# Designing a minibinder for Arthrobacter HPr

The target is the phosphocarrier protein HPr from Arthrobacter.

Target sequence: MYTRKATIAASVGLHARPAAVFVRAVNKTGLPITLAKAGLAPVDGRSLLEVMSADFACGCEVEIAVAAGSHDDSHVRRAIDQLAQLLLTDLTDPA

Starting binder: SFKKLEKAFRALLKEVRALGGDAELLGKFYRSIRGSLSKKKFAKFLRAIRNAIRKAKAAAAKAGEKPVSPKVLKKALNEGLVDFVEENIPANAQ

A model of the two together, with the target as the first chain:
């Protein structure tokens, strides 16, 4: 299964508005996206409450994956790549 | 007043718990953003939660079900809180 690692660029981490922007992007994919720190249980990337409670700090490396299920491989790859690129953007800064 | 708003929030937490929602996570979420809340923003926060509950109840009624689905409530809360944060919380809030 395709997965990708990304480092959180937002200076405040995935907190408040950066978290909301990311979670909205996850929900637009229509996929059950998960986020995990190394060695820790994944959290539901569709849930703002879970993402913010996981304390994904600036500089934290996370793994982006899709929860088990039947999904189109090219859709999954494009979605994960887009989400990884979003995490590499400092979402604290204006576009 | 903030005192009245916090009392209203505690009542909403009880309602979320009674409907099968994760009141503990919602409480943790509030504590993480409360430093960014004016009284006006706090009232909007409560309105977002009330609207999510109303939507979940409407969905249950439309489906002919009396009990609110916890999954429908979770989705409605997520949508409402994402909108609330993007509209009301500064991008650099900690």
């Amino acid at each position: 299964m395709y997965t990708r690692k990304a480092t959180i660029a937002a200076s405040v981490g995935l907190h408040a508005r950066p978290a909301a922007v990311f979670v909205r992007a996850v929900n637009k994919t229509g996929l059950p996206i998960t986020l995990a720190k190394a060695g820790l249980a994944p959290v539901d990337g569709r849930s703002l409450l879970e993402v913010m409670s996981a304390d994904f700090a600036c500089g934290c490396e996370v793994e982006i994956a899709v929860a088990a299920g039947s999904h189109d491989d090219s859709h999954v790859r494009r979605a994960i790549d887009q989400l990884a690129q979003l995490l590499l953007t400092d979402l604290t800064d204006p576009a | 007043s903030f005192k009245k708003l916090e009392k209203a929030f505690r009542a909403l937490l009880k309602e979320v718990r009674a409907l099968g929602g994760d009141a503990e996570l919602l409480g943790k979420f509030y504590r993480s953003i409360r430093g960014s809340l004016s009284k006006k923003k706090f009232a909007k926060f409560l309105r977002a939660i009330r609207n999510a509950i109303r939507k979940a109840k409407a969905a249950a009624a439309k489906a002919g079900e009396k009990p609110v689905s916890p999954k429908v409530l979770k989705k409605a809360l997520n949508e409402g809180l994402v909108d609330f944060v993007e509209e009301n919380i500064p991008a650099n809030a900690q």

All structures and shifts in binding described here are computed predictions, not measurements.

1. F29L, within the binder's binding region, is predicted to disfavor binding. Phe29, in helix 2, rests against target Leu48, Leu49 and Met52, while leucine reaches only the last two. Binder Ile89 also loses its backbone hydrogen bond to target Arg17, so the cost may arise away from the change itself.

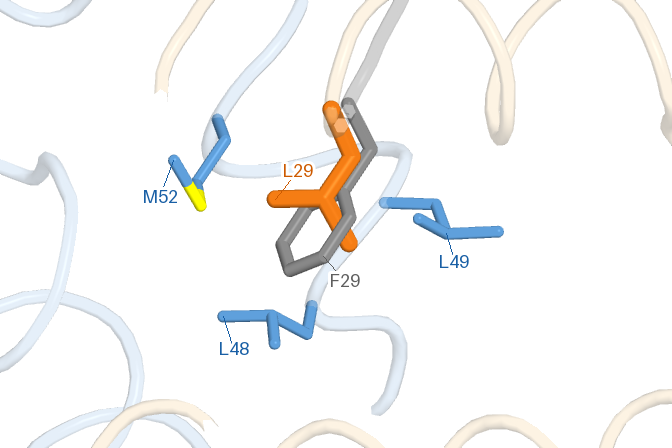
F29L beside target Leu48, Leu49 and Met52, with the old side chain in gray, the new one in orange and target residues in blue. In every panel, a dashed line is a polar contact in that particular model; a bond that most other predictions lack is treated as absent in the text.

2. Consider K14P. Relative to the running best, still the starting binder, predicted affinity is raised. Neither lysine nor proline keeps up a contact with the target from this helix 1 position, so the contacts do not explain the gain. K14P is carried forward.

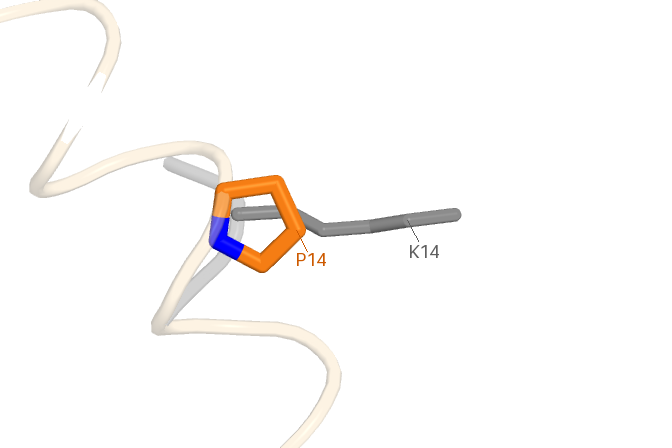
K14P, with no target residue near enough to draw.

3. After S36H, V85L and E86I, the binder is expected to bind tighter. In helix 4, Leu85 keeps valine's contacts with target Ala16 and Ala20 and adds Leu48. Binder Ile86 gives up glutamate's salt bridge to target Arg24, instead packing against Ala20, Val21 and Pro94 and hydrogen bonding through its backbone to Arg17. Binder position 36 has no lasting target contact before or after. Elsewhere, binder Lys28 gains a hydrogen bond to target Ser53, while binder Leu26 and Leu81 lose their packing with target Leu49. Broader nonpolar contact around target Ala20 may be the benefit, though this step isolates no single change. All three join the running best.

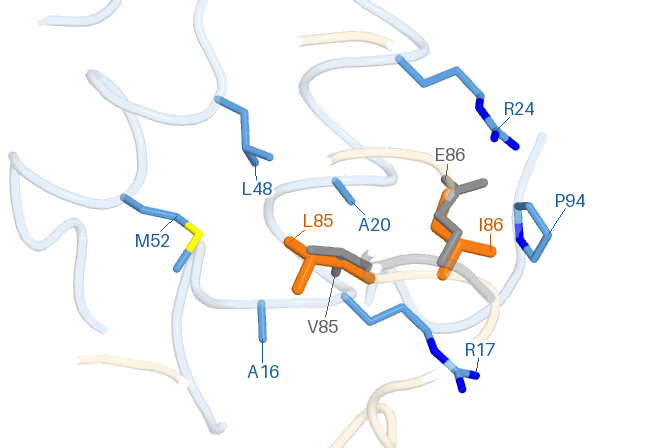
E86I and V85L among target Ala16, Arg17, Ala20, Arg24, Leu48, Met52 and Pro94.

4. What K28A, L85Y and A93L do to predicted binding is weaken it greatly. Binder Ala28 loses all of lysine's contacts with target Ser53, and binder Leu93 loses alanine's faint touch on target Val12, His15 and Ala16. Binder Tyr85 leaves target Leu48 and hydrogen bonds to the Arg17 backbone. Three other links disappear: binder Asp83's salt bridge to target Arg24, binder Ile86's packing with target Pro94, and binder Gln94's backbone hydrogen bond to target His15. Tyrosine may be too bulky here, but its share of the loss is unknown.

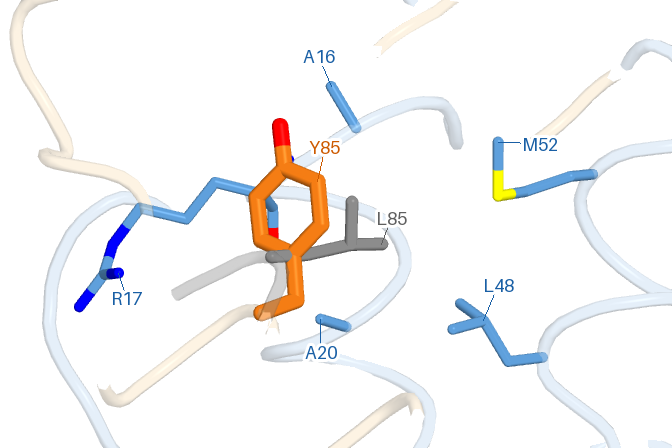
L85Y with target Ala16, Arg17, Ala20, Leu48 and Met52.

5. With P90V, the modelled complex seems more loosely bound. Either residue only grazes target Arg17 from the binder's C-terminal loop. However, binder Ile89 loses its hydrogen bond to that arginine, and binder Val82 and Ile86 come away from target Arg24 and Pro94, respectively. A salt bridge gained between binder Lys74 and target Glu50 does not compensate. The β-branched valine may suit the loop's shape poorly.

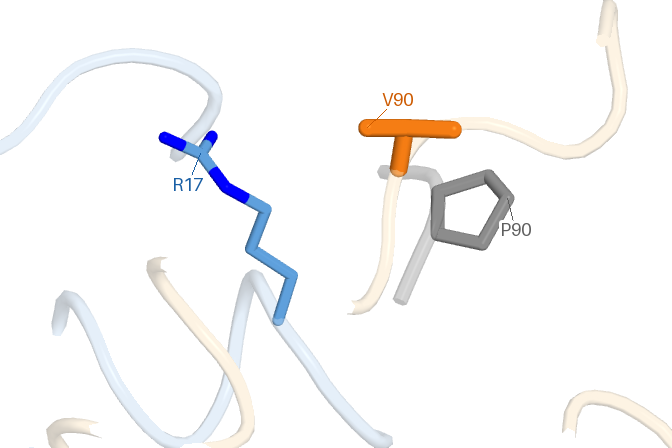
P90V next to target Arg17.

6. I89Q, in the same binder loop, disfavors binding in the model. Glutamine lies against target Arg17 but lacks the backbone hydrogen bond that Ile89 makes to it. Binder Ala91 also parts from that arginine, and binder Gln94 loses its bond to target His15. Isoleucine may help position the loop's backbone.

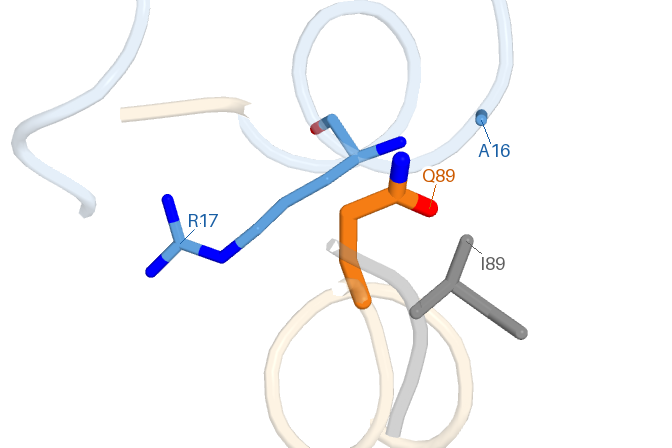
I89Q with target Ala16 and Arg17.

7. Consider L85V, a return to the starting residue. Computed affinity is neither raised nor lowered appreciably. Valine keeps target Ala16 and Ala20 and trades Leu48 for Arg17, while binder Leu81 regains target Leu49. This suggests that the gain in step 3 owes more to E86I or S36H than to V85L. The running best retains Leu85.

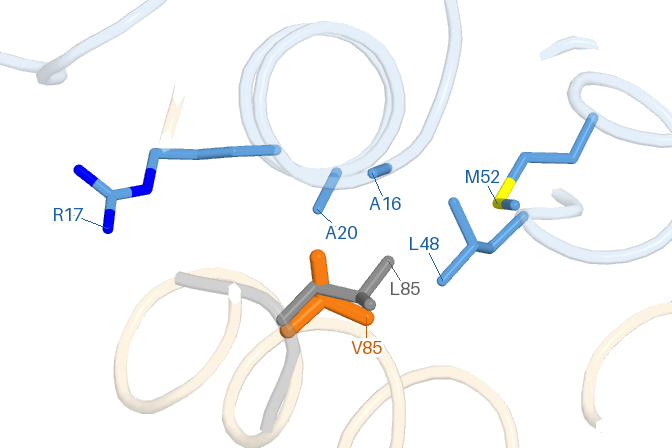
L85V with target Ala16, Arg17, Ala20, Leu48 and Met52.

8. After V16I, L25R and A91P, the binder is predicted to bind much as before. Binder position 16 stays off the interface, and Pro91, like alanine, meets target Arg17 and Thr92. Binder Arg25 preserves leucine's contact with target Leu49, plausibly through its aliphatic stem, and extends to Glu50 and Ser53. Binder Lys74 gains salt bridges to target Asp44 and Glu50, while binder Lys28 drops one hydrogen bond to target Ser53. None of the changes is kept.

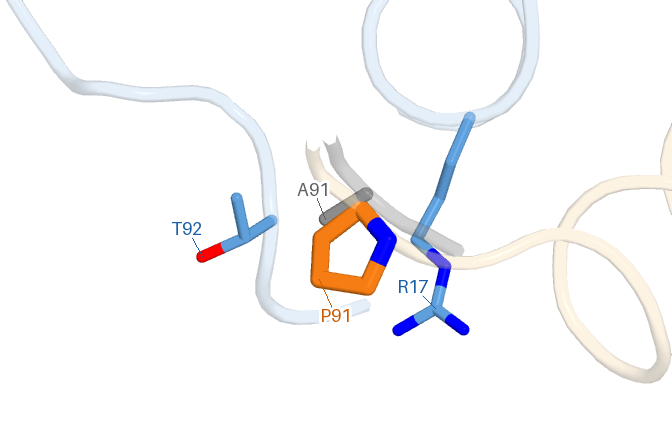
A91P beside target Arg17 and Thr92.

9. What D83W, I89Q and A91G do to computed binding is weaken it. Binder Trp83 forfeits the salt bridge to target Arg24, and binder Gly91, lacking a side chain, loses target Arg17 and Thr92. The backbone bonds from binder positions 89 and 94 vanish again, as does packing with target Arg24 and Pro94, although binder Lys74 gains both salt bridges. Since I89Q is unfavorable alone, the cost of the other two changes is uncertain.

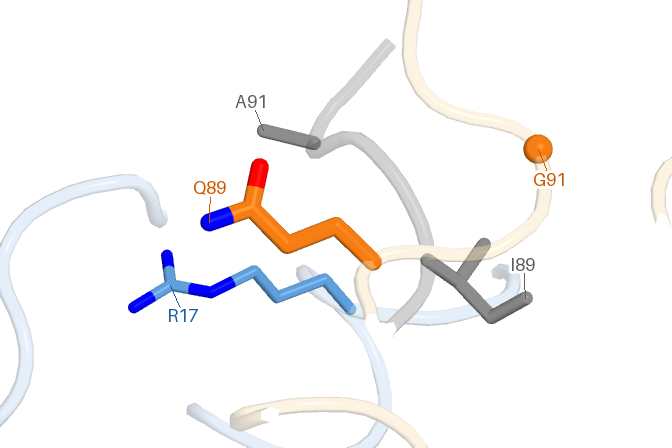
A91G and I89Q near target Arg17, with the old binder overlaid on the new pose.

10. With F29V, the modelled complex seems about as tightly bound. Valine holds target Leu49 and Met52 but misses Leu48, just as leucine does in step 1, so that missing contact alone cannot explain leucine's result. Here the binder's Ile89 hydrogen bond survives, which may be the difference. Binder Leu26 also settles onto target Leu49, while binder Lys28 loses one bond to target Ser53. Phe29 stays in the running best.

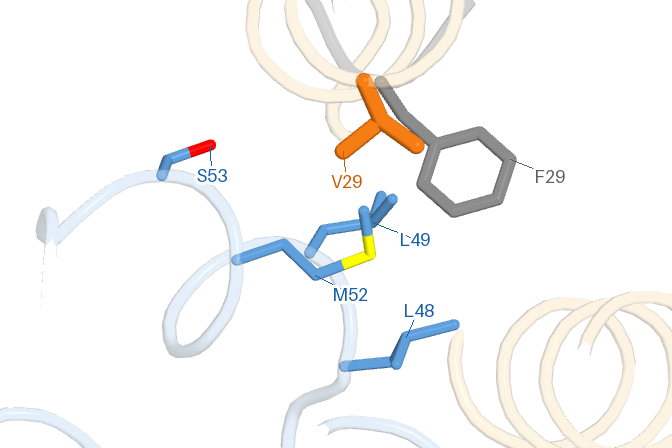
F29V with target Leu48, Leu49, Met52 and Ser53.

11. K28Q, in the binder's helix 2, has a roughly neutral influence on predicted binding. Lysine packs against target Ser53 and hydrogen bonds to it, whereas glutamine only brushes it. Those bonds appear to add little, perhaps because water can replace them. The change is not kept.

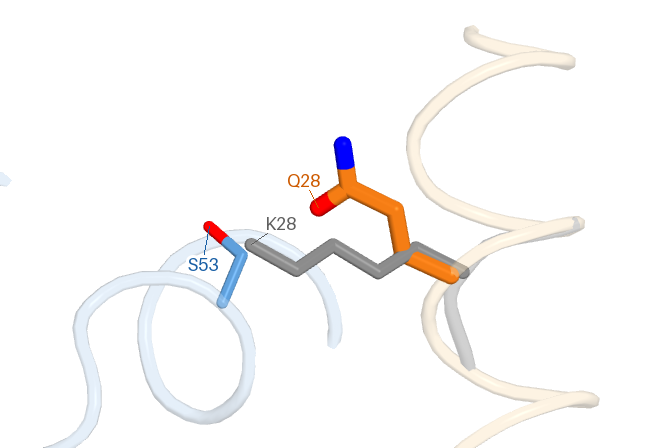
K28Q beside target Ser53.

12. Consider P90E. Predicted affinity stays about level, and the running best is unchanged. Glutamate, like proline, makes only glancing contact with target Arg17, and binder Lys74 gains a salt bridge to target Glu50. The contacts lost with valine in step 5 persist, so the loop does not seem to require proline's ring.

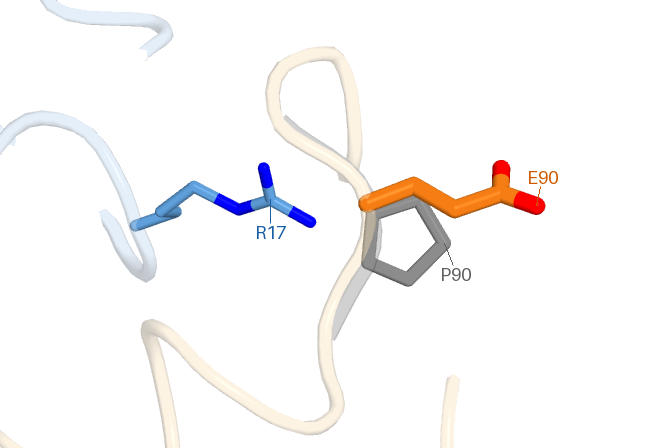
P90E next to target Arg17.

13. After F29E, the binder is expected to bind far more loosely. Glutamate still lies against target Leu49 and Met52 but loses Leu48. Valine makes the same contacts without penalty, so the likely problem is a charge pressed onto a nonpolar patch. Binder Lys28 and Gln94 also each lose a hydrogen bond, to target Ser53 and His15 respectively, and two salt bridges gained by binder Lys74 bring no rescue.

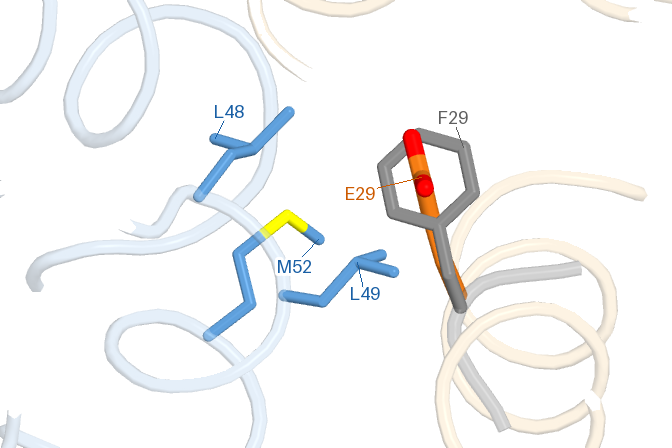
F29E with target Leu48, Leu49 and Met52.

14. What L85F does to modelled binding is weaken it sharply. Phenylalanine keeps target Ala16 and Leu48 but exchanges Ala20 for Met52, and binder Lys28 loses its whole hold on target Ser53. Binder Leu26 and Lys74 gain contacts without offsetting the damage. Together with step 4, this suggests that an aromatic ring is too large for a site that accepts valine and leucine.

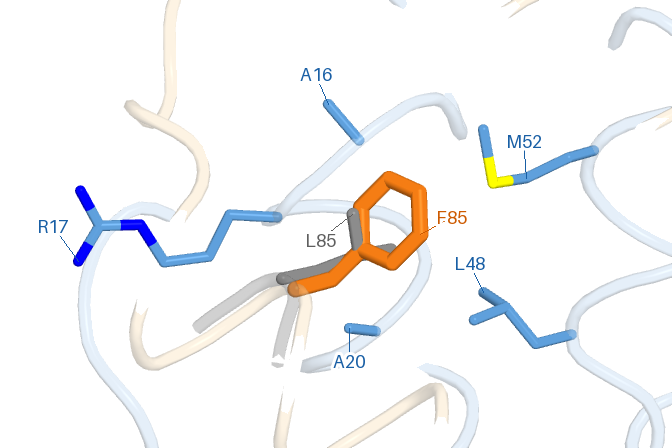
L85F among target Ala16, Arg17, Ala20, Leu48 and Met52.

15. With L26K, the predicted complex seems much more loosely bound. Binder Leu26 only skims target Leu49, and lysine makes no stable contact, so direct contacts hardly explain the size of the drop. Binder Lys28 gains a salt bridge to target Asp55 but loses a bond to Ser53, while binder Ala91 and Gln94 lose their links to target Arg17 and His15. A charge here may disturb how helix 2 packs within the binder.

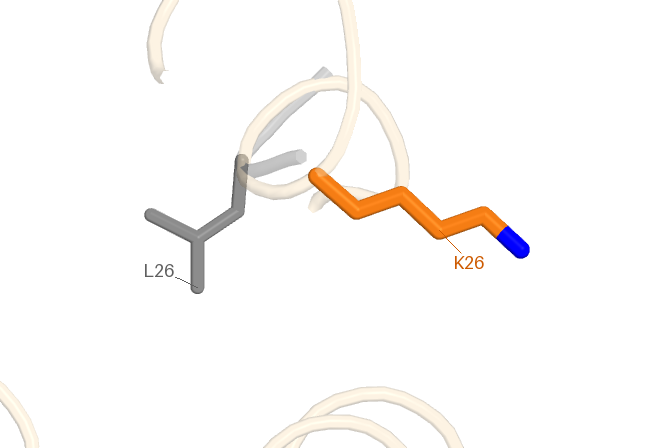
L26K, with the old binder overlaid on the new pose and no target residue near enough to draw.

16. K28S, within the binding region, is computed to have little influence on binding. The short serine makes none of lysine's contacts with target Ser53, again suggesting that they are dispensable, and making K28A a less likely cause of the drop in step 4. The running best keeps Lys28.

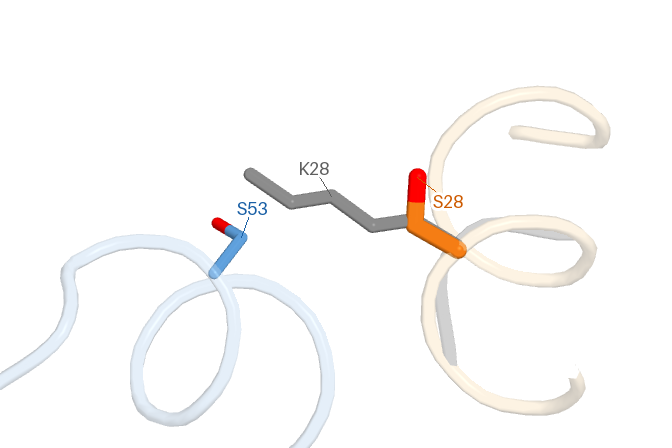
K28S beside target Ser53.

The best design overall comes from step 3. It carries K14P, S36H, V85L and E86I, and is predicted to bind far better than the starting binder.

Final binder: SFKKLEKAFRALLPEVRALGGDAELLGKFYRSIRGHLSKKKFAKFLRAIRNAIRKAKAAAAKAGEKPVSPKVLKKALNEGLVDFLIENIPANAQ

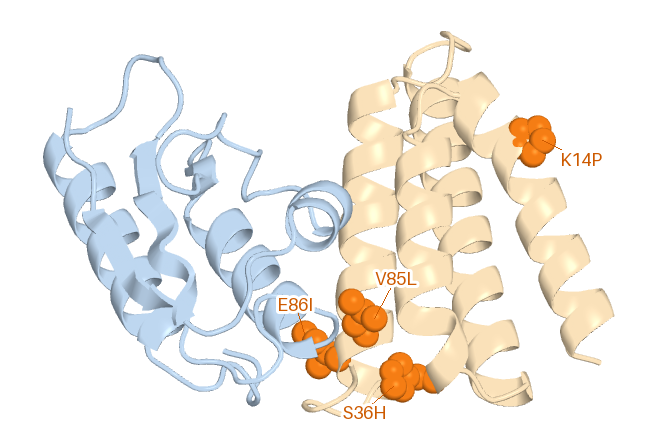
The final complex, with the target in pale blue, the binder in pale orange and side chains that differ from the start as orange spheres.

The predictions favor a nonpolar face on binder helix 4, with Val82, Leu85 and Ile86 gathered around target Ala20. Binder position 85 suits leucine or valine, and aromatic rings are best avoided there. Alongside, binder Asn78 bonds to the backbone of target Arg46 and Leu48, and binder Asp83 pairs with target Arg24, though neither is tested alone. On binder helix 2, position 29 accepts phenylalanine or valine against target Leu49 and Met52, with leucine faring worse. Glutamate there and lysine at binder position 26 are strongly disfavored.

In the binder's loop, the predictions favor Ile89 and proline or glutamate over valine at position 90. Every step that loses the loop's backbone bond to target Arg17 or His15 has weaker predicted binding. By contrast, the hydrogen bonds of binder Lys28 appear optional, and gaining salt bridges from binder Lys74 never accompanies an improvement.